# Side-chain swaps in a minibinder against MprA

The target is the transcriptional repressor MprA from *Roseovarius*, possibly a single domain of it. Its site is a broad, mostly helical surface where hydrophobic patches lie among charged residues.

Target sequence: MLDDFQLTVQEWRALAVLDFLGDAPLYILAQRAGIQKSQTSRLIADLSKRGYIQRKRHPSDKRSTLLSLTETGADLVQQILTQSRIRNRKMLDGLSDEERVQLMALLGKAINSSFRYLEELKQDDTDTYEETTEPASFFEEL

The starting binder has 84 residues and three helices: MLFFNLALKIIAALKLLRKGIKSPESLKLFRLLLRAVRYAIYESSDDDDLFDPDEDDPDGFDPKAAREAALDASIAIDDYFENQ

Predicted starting complex, target first:
Amino acid sequence: MLDDFQLTVQEWRALAVLDFLGDAPLYILAQRAGIQKSQTSRLIADLSKRGYIQRKRHPSDKRSTLLSLTETGADLVQQILTQSRIRNRKMLDGLSDEERVQLMALLGKAINSSFRYLEELKQDDTDTYEETTEPASFFEEL
Amino acid sequence: MLFFNLALKIIAALKLLRKGIKSPESLKLFRLLLRAVRYAIYESSDDDDLFDPDEDDPDGFDPKAAREAALDASIAIDDYFENQ
């Protein structure tokens, strides 16, 4: 799908961060998009050259440059998101409305249970002997 | 690519389960993947009456937060499998 738009994964991540955050300094964009410092300038130059992002002066700090989506960049992001929704909807066409509701509820329960388990993992680092049996067996049945 | 594909998100979550979730890092990744799956199902459904987005999510079900979670999951999965 990204190949149809001639984007790499990192280029998409940068555009997505700007769509979510709006205007952002370069260092925030790189951090949030998971882009290494050595690659950031080249990636920004390429997206700017293609007309998807632009630089703005920071309103309160003239040393800082803000990056933002152009109108063309914002339109591209929306086209990509629309194709993503269409693809995922086709995957869901095999499920009834009731099955979709049940799936959402089960995923929510798993998320809540995993939150409680995370707290247990953090505490066990400090209190437990090294004879811990296998919590992994809880997950191996899948 | 994982960010867009609901099936790949589900497959990645199942791979984590089969390897075993033994660390806070892998558990955080599993939670991110499950949240991204829920968002993809919600976003791809036309009927708002089917779901209560706040019911079983401690952080609430905000579409902007869900897109951020999908992005974070994509990055974290790449990092996790590169370090294996």

All structures and effects on binding described here are computed rather than measured. Each variant is compared with the parent sequence, the best design up to that point, and swaps always refer to binder residues.

## 1. K28E

Binder K28, in helix 2, rests against target L118. The K28E variant is predicted to keep its affinity, and the parent sequence stays. Glutamate only grazes L118, suggesting that this contact contributes little here.

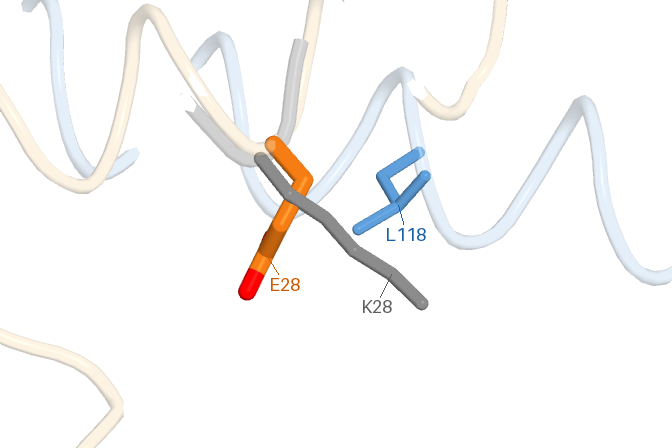
K28E beside target L118, with the old side chain gray, the new one orange and target residues blue. Here and below, any dashes link polar atoms that lie close in one sampled model; the text goes by what most predictions agree on, which may be fewer bonds.

## 2. F4Y, R18A and L34K

Binder F4, in the N-terminal loop, touches target M1, L2, W12, I80 and S84. R18 in helix 1 grazes target L142, and L34 in helix 2 meets target A110 and I111. With these swaps, the binder is expected to grip the target about the same, and none is kept.

In a shifted pose, Y4 hydrogen-bonds to target W12 but loses a backbone bond to N88. A18 has no stable partner, and K34 lies along target M104, L107, G108 and I111. Gains and losses may cancel.

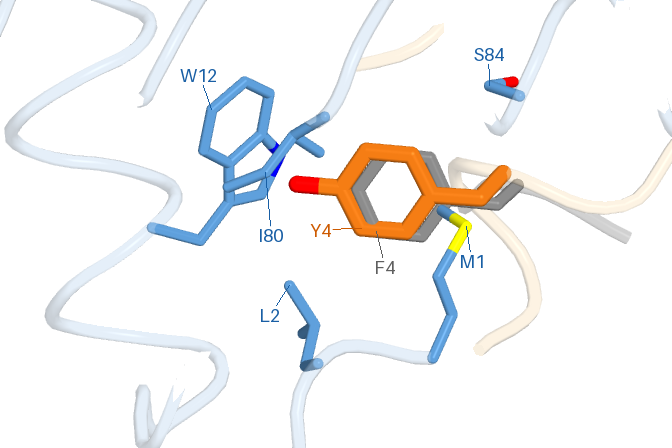
F4Y among target M1, L2, W12, I80 and S84.

## 3. M1Y

The binder's first residue touches target V9. With M1Y, the modelled association seems to deteriorate, so methionine stays. No reliable pose emerges, leaving the cause unexplained.

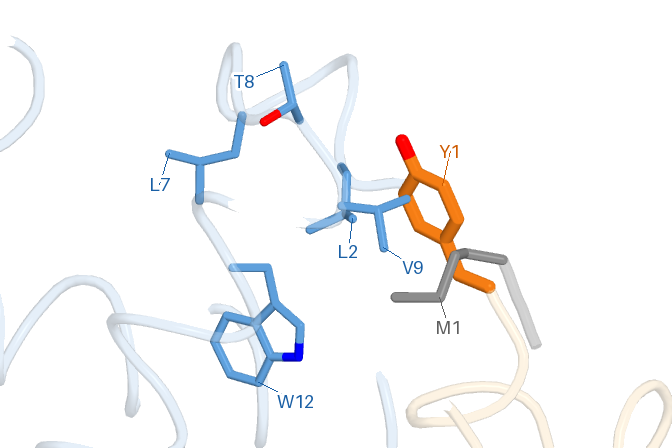
M1Y near target L2, L7, T8, V9 and W12.

## 4. L27T, E68I and I75W

Binder L27, in helix 2, contacts target S114, Y117, L118 and L121. In helix 3, E68 touches target F20 and forms a salt bridge with R32, while I75 meets target R13 and A33. This variant is predicted to lose affinity and is dropped. Its placement is uncertain, so lost packing, lost charge and added bulk all remain possible causes.

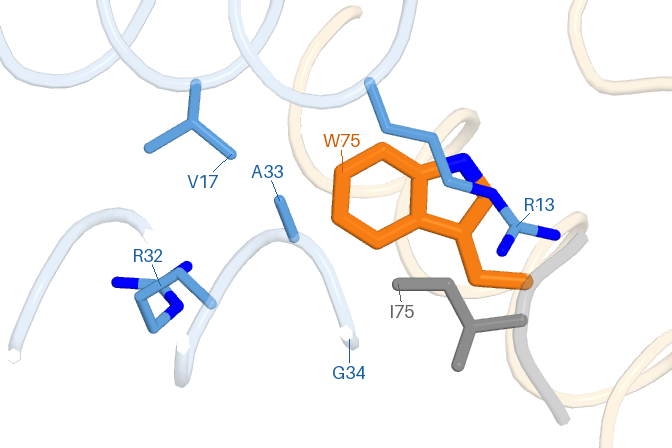
I75W overlaid on the earlier pose, near target R13, V17, R32, A33 and G34.

## 5. F4W, I21K and L27N

Binder F4 sits against target W12 and I80, loop residue I21 brushes target Y117, and L27 covers the patch around target L118. With these swaps, the binder is computed to grip the target worse, and the parent sequence stands. There is no dependable pose from which to assign blame.

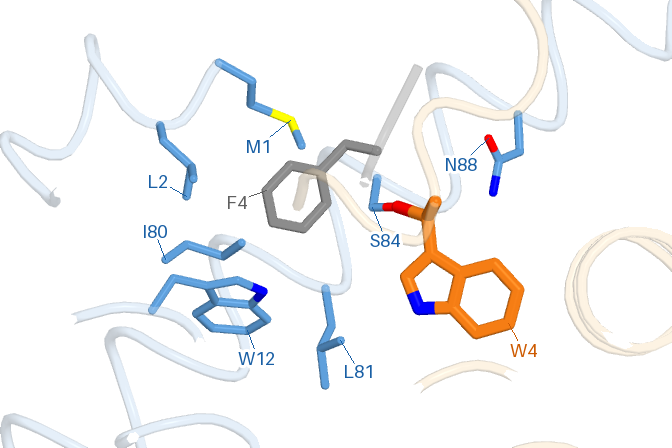
F4W with target residues including W12, I80, L81 and S84.

## 6. R31I

Binder R31, in helix 2, hydrogen-bonds to target S114 and lies against it and F115. With R31I, the predicted association seems to improve, and this becomes the parent sequence.

The pose shifts, and isoleucine gives up the hydrogen bond while touching target S114, F115 and now L118. A branched hydrocarbon probably suits this largely nonpolar patch better than a charge, which is costly to remove from water.

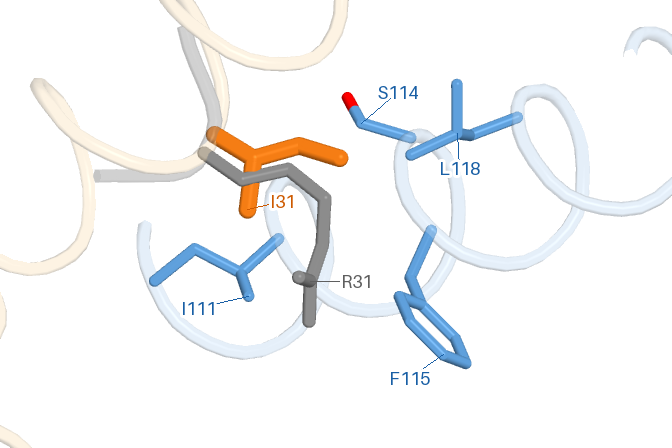
R31I against target I111, S114, F115 and L118.

## 7. M1Y, R38S and E55N

Binder R38, in helix 2, now lies across target M104, L107 and I111, while loop residues M1 and E55 have no lasting contacts. The variant loses affinity in the prediction and is set aside.

S38 reaches only target M104, and binder Y1 and N55 remain unengaged. Serine may be too short to cover the patch, although its effect is not isolated.

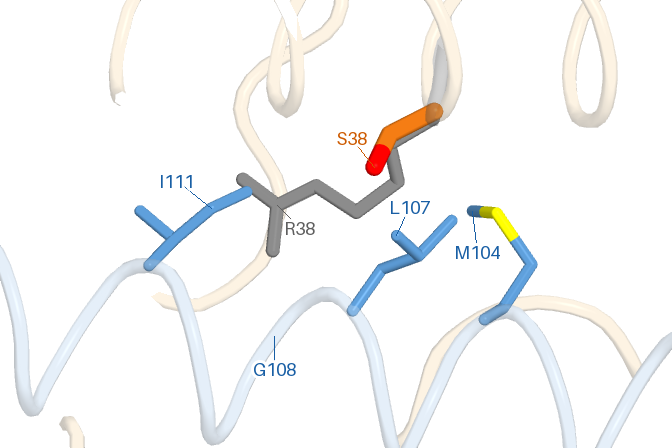
R38S facing target M104, L107, G108 and I111.

## 8. L2F

Binder L2, in the N-terminal loop, leans on target W12. With L2F, the modelled grip is about the same, and leucine stays. The pose moves and phenylalanine finds no steady partner, so the old contact seems dispensable in this parent sequence.

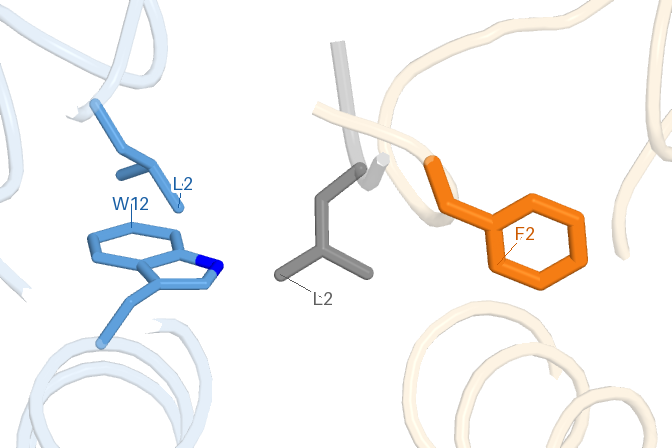
L2F near target L2 and W12.

## 9. R38Q

Binder R38 spans target M104, L107 and I111. With R38Q, the computed association seems to improve, and the swap is carried forward.

Glutamine preserves those contacts and hydrogen-bonds to the backbone of M104, as arginine does in the starting design. Binder D59 also gains a hydrogen bond to target N112. A neutral amide plausibly supplies reach and a donor without placing charge on a hydrophobic surface.

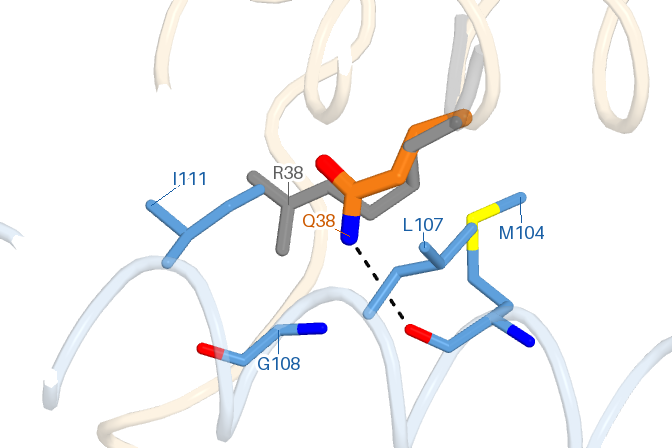
R38Q beside target M104, L107, G108 and I111.

## 10. F3G, E25K and R35M

Binder F3, in the N-terminal loop, touches target L2. In helix 2, E25 has no stable contact and R35 meets target I111. This variant is predicted to gain affinity and becomes the parent sequence.

In the adjusted pose, M35 reaches target I111 and F115, K25 stays free, and G3 skims target W12, I80, L81 and S84. Binder L2 gains contact with target W12 and a backbone hydrogen bond to R87. Glycine may let the loop settle, and methionine may better match its nonpolar neighbours, but the credit cannot be divided.

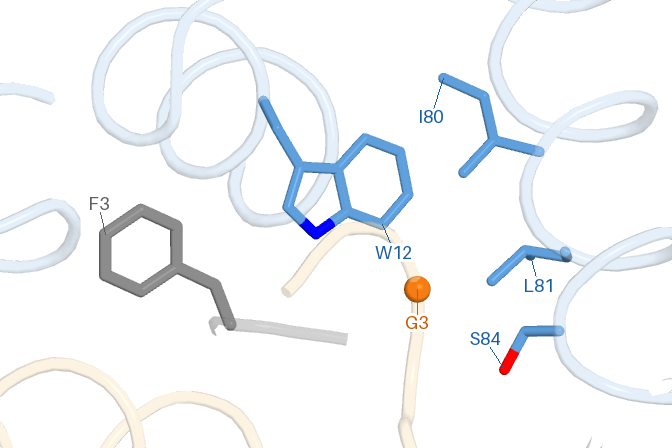
F3G near target W12, I80, L81 and S84, with the old binder overlaid on the new pose.

## 11. K28E, D57N and I75V

Binder K28 touches target L118, loop residue D57 lacks a steady partner, and I75 rests on target R13, A33 and G34. With these swaps, the binder is expected to grip the target better, and all are kept.

E28 retains target L118 and forms a salt bridge with K122, V75 keeps the same neighbours, and N57 remains free. Binder D59 now engages target G108, K109 and N112, pairing its charge with K109. The added salt bridges may explain the gain, though K28E alone makes little difference in the starting design.

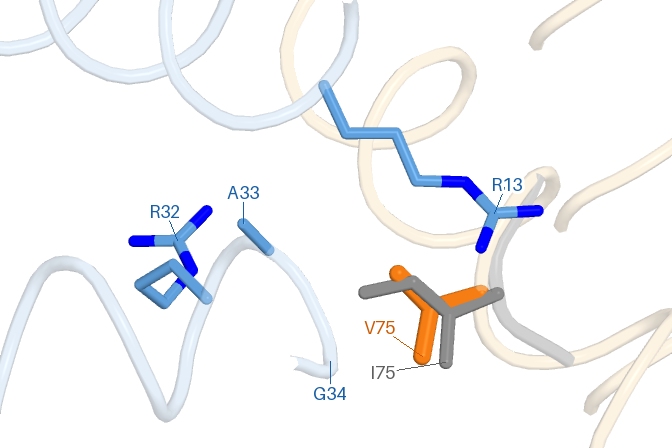
I75V beside target R13, R32, A33 and G34.

## 12. L50K, F61I and D72E

In the binder's long loop, L50 touches target D97 and V101, and F61 touches target M104. D72 in helix 3 pairs with target R32. With these swaps, the predicted association seems to deteriorate sharply, and they are discarded.

The binder shifts, K50 and I61 lose their hold, and E72 hardly meets target R32. Binder L2 also leaves target L7, W12 and I80. Lost hydrophobic packing and the broken salt bridge probably both contribute.

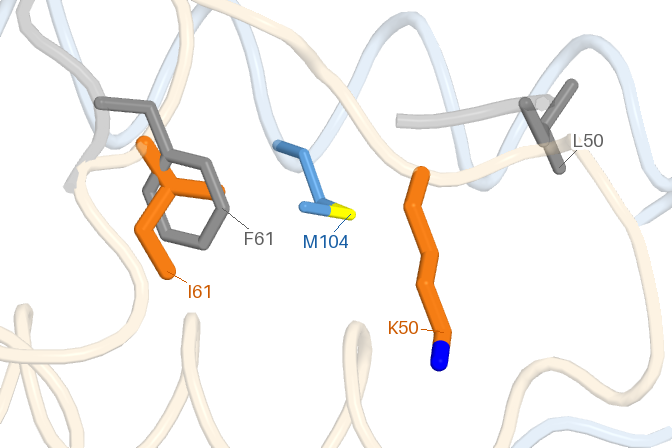
L50K and F61I with target M104, the old binder overlaid on the new pose.

## 13. L27A, L50K and D72E

Binder L27 contacts target Y117 and L118, L50 meets target D97 and V101, and D72 pairs with target R32. The variant is computed to lose affinity and is not kept.

The pose shifts, A27 retains only target L118, and K50 and E72 again forfeit their predecessors' interactions. The milder loss than in variant 12 hints that binder F61 matters, although the variants also differ at position 27.

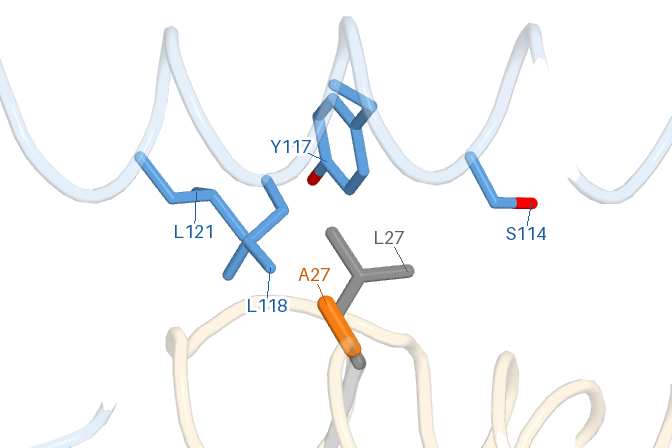
L27A facing target S114, Y117, L118 and L121.

## 14. L2F, L27A and R67K

Binder L2 nestles among target F5, L7, W12 and I80, and L27 meets target Y117 and L118. R67, in helix 3, pairs with target D19 and touches F20. With these swaps, the predicted grip is about the same, so the parent sequence stays.

F2 moves to target L2, V9 and W12, while K67 preserves arginine's contacts. A27 loses target Y117, but binder I21 picks it up, perhaps compensating. This tolerance points toward L50K, D72E or both as the liability in variant 13.

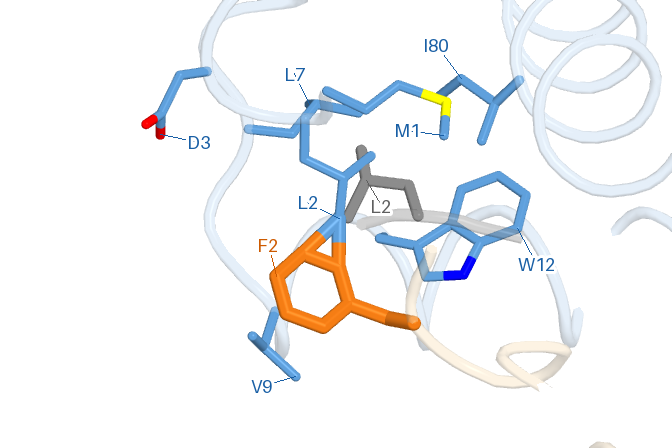
L2F among target residues including L2, L7, V9, W12 and I80.

## 15. M1N, L34I and Q38M

Binder M1 touches target R87, and L34 meets target A110 and I111. Q38 spans target M104, L107 and I111, bonding to the M104 backbone. With these swaps, the modelled association seems to deteriorate, and none is retained.

N1 disengages, I34 trades target A110 for L107, and M38 loses target I111 and the hydrogen bond. Binder L2 also sheds contacts. Methionine's lack of a side-chain donor is a plausible cause, as is the loosened N-terminus.

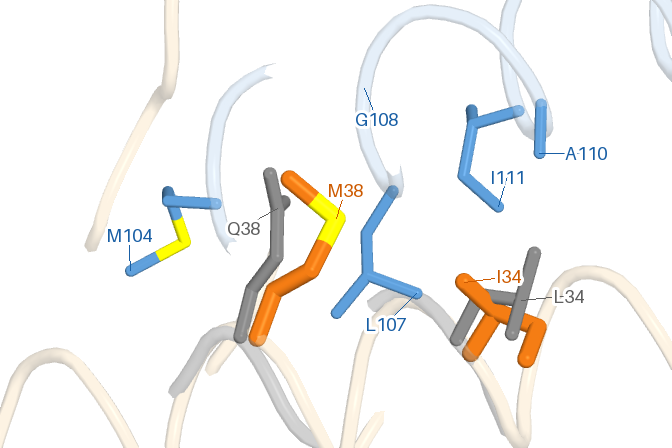
Q38M and L34I against target M104, L107, G108, A110 and I111.

## 16. S23L, L27N and S44H

Binder loop residue S23 has no regular partner, and L27 touches target Y117 and L118. S44, in helix 2, fits against target N88 and R89, with a backbone hydrogen bond to R89. This variant is predicted to lose much affinity and is rejected.

It cannot be placed reliably, so contacts offer no explanation. Histidine might crowd its site, and L27N also appears in the weakened variant 5, but neither is tested alone.

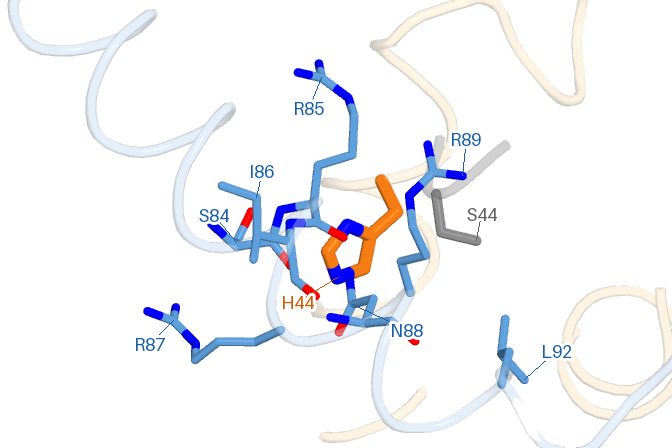
S44H overlaid on the earlier pose, near target residues including R85, N88, R89 and L92.

## What the predictions favor

Variant 11 is the best overall, with far better predicted binding than the start. It carries F3G, E25K, K28E, R31I, R35M, R38Q, D57N and I75V.

Final sequence: MLGFNLALKIIAALKLLRKGIKSPKSLELFILLLMAVQYAIYESSDDDDLFDPDEDNPDGFDPKAAREAALDASVAIDDYFENQ

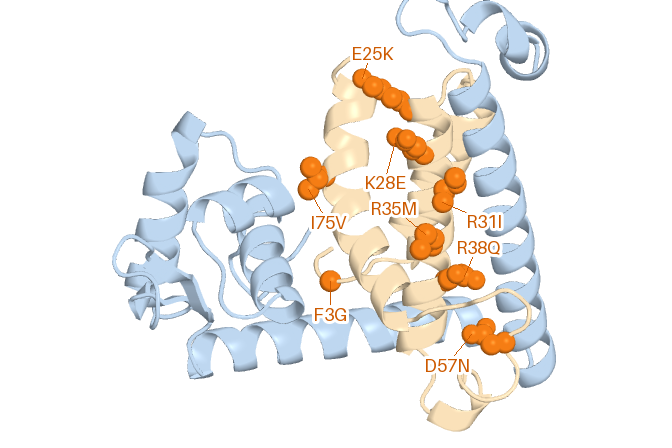
The final complex, with the target pale blue, the binder pale orange and side chains that differ from the start as orange spheres.

The predictions favor a largely uncharged face on binder helix 2 along target M104 to L118. The clearest evidence comes from single swaps that replace arginine, with hydrophobic isoleucine at 31 and hydrogen-bonding glutamine at 38. Binder L34, M35 and I41 extend this face. Further nonpolar contacts come from L2 beside target W12, L6 on target M91 and L92, and L50, F51 and F61 around target V101 and M104.

Around these patches, the models favor complementary charges. Acidic binder residues 28, 43, 46, 59 and 78 meet target K122, R85, R89, K109 and R13, respectively. E68 and D72 share target R32, and a basic residue at 67 meets target D19.

The predictions disfavor tyrosine at binder position 1. On the weaker evidence of combined swaps, they also argue against serine or methionine at 38, polar residues at 27, extra bulk at 44 or 75, and changes that strip the loop contacts at 50 and 61 or the salt bridge at 72.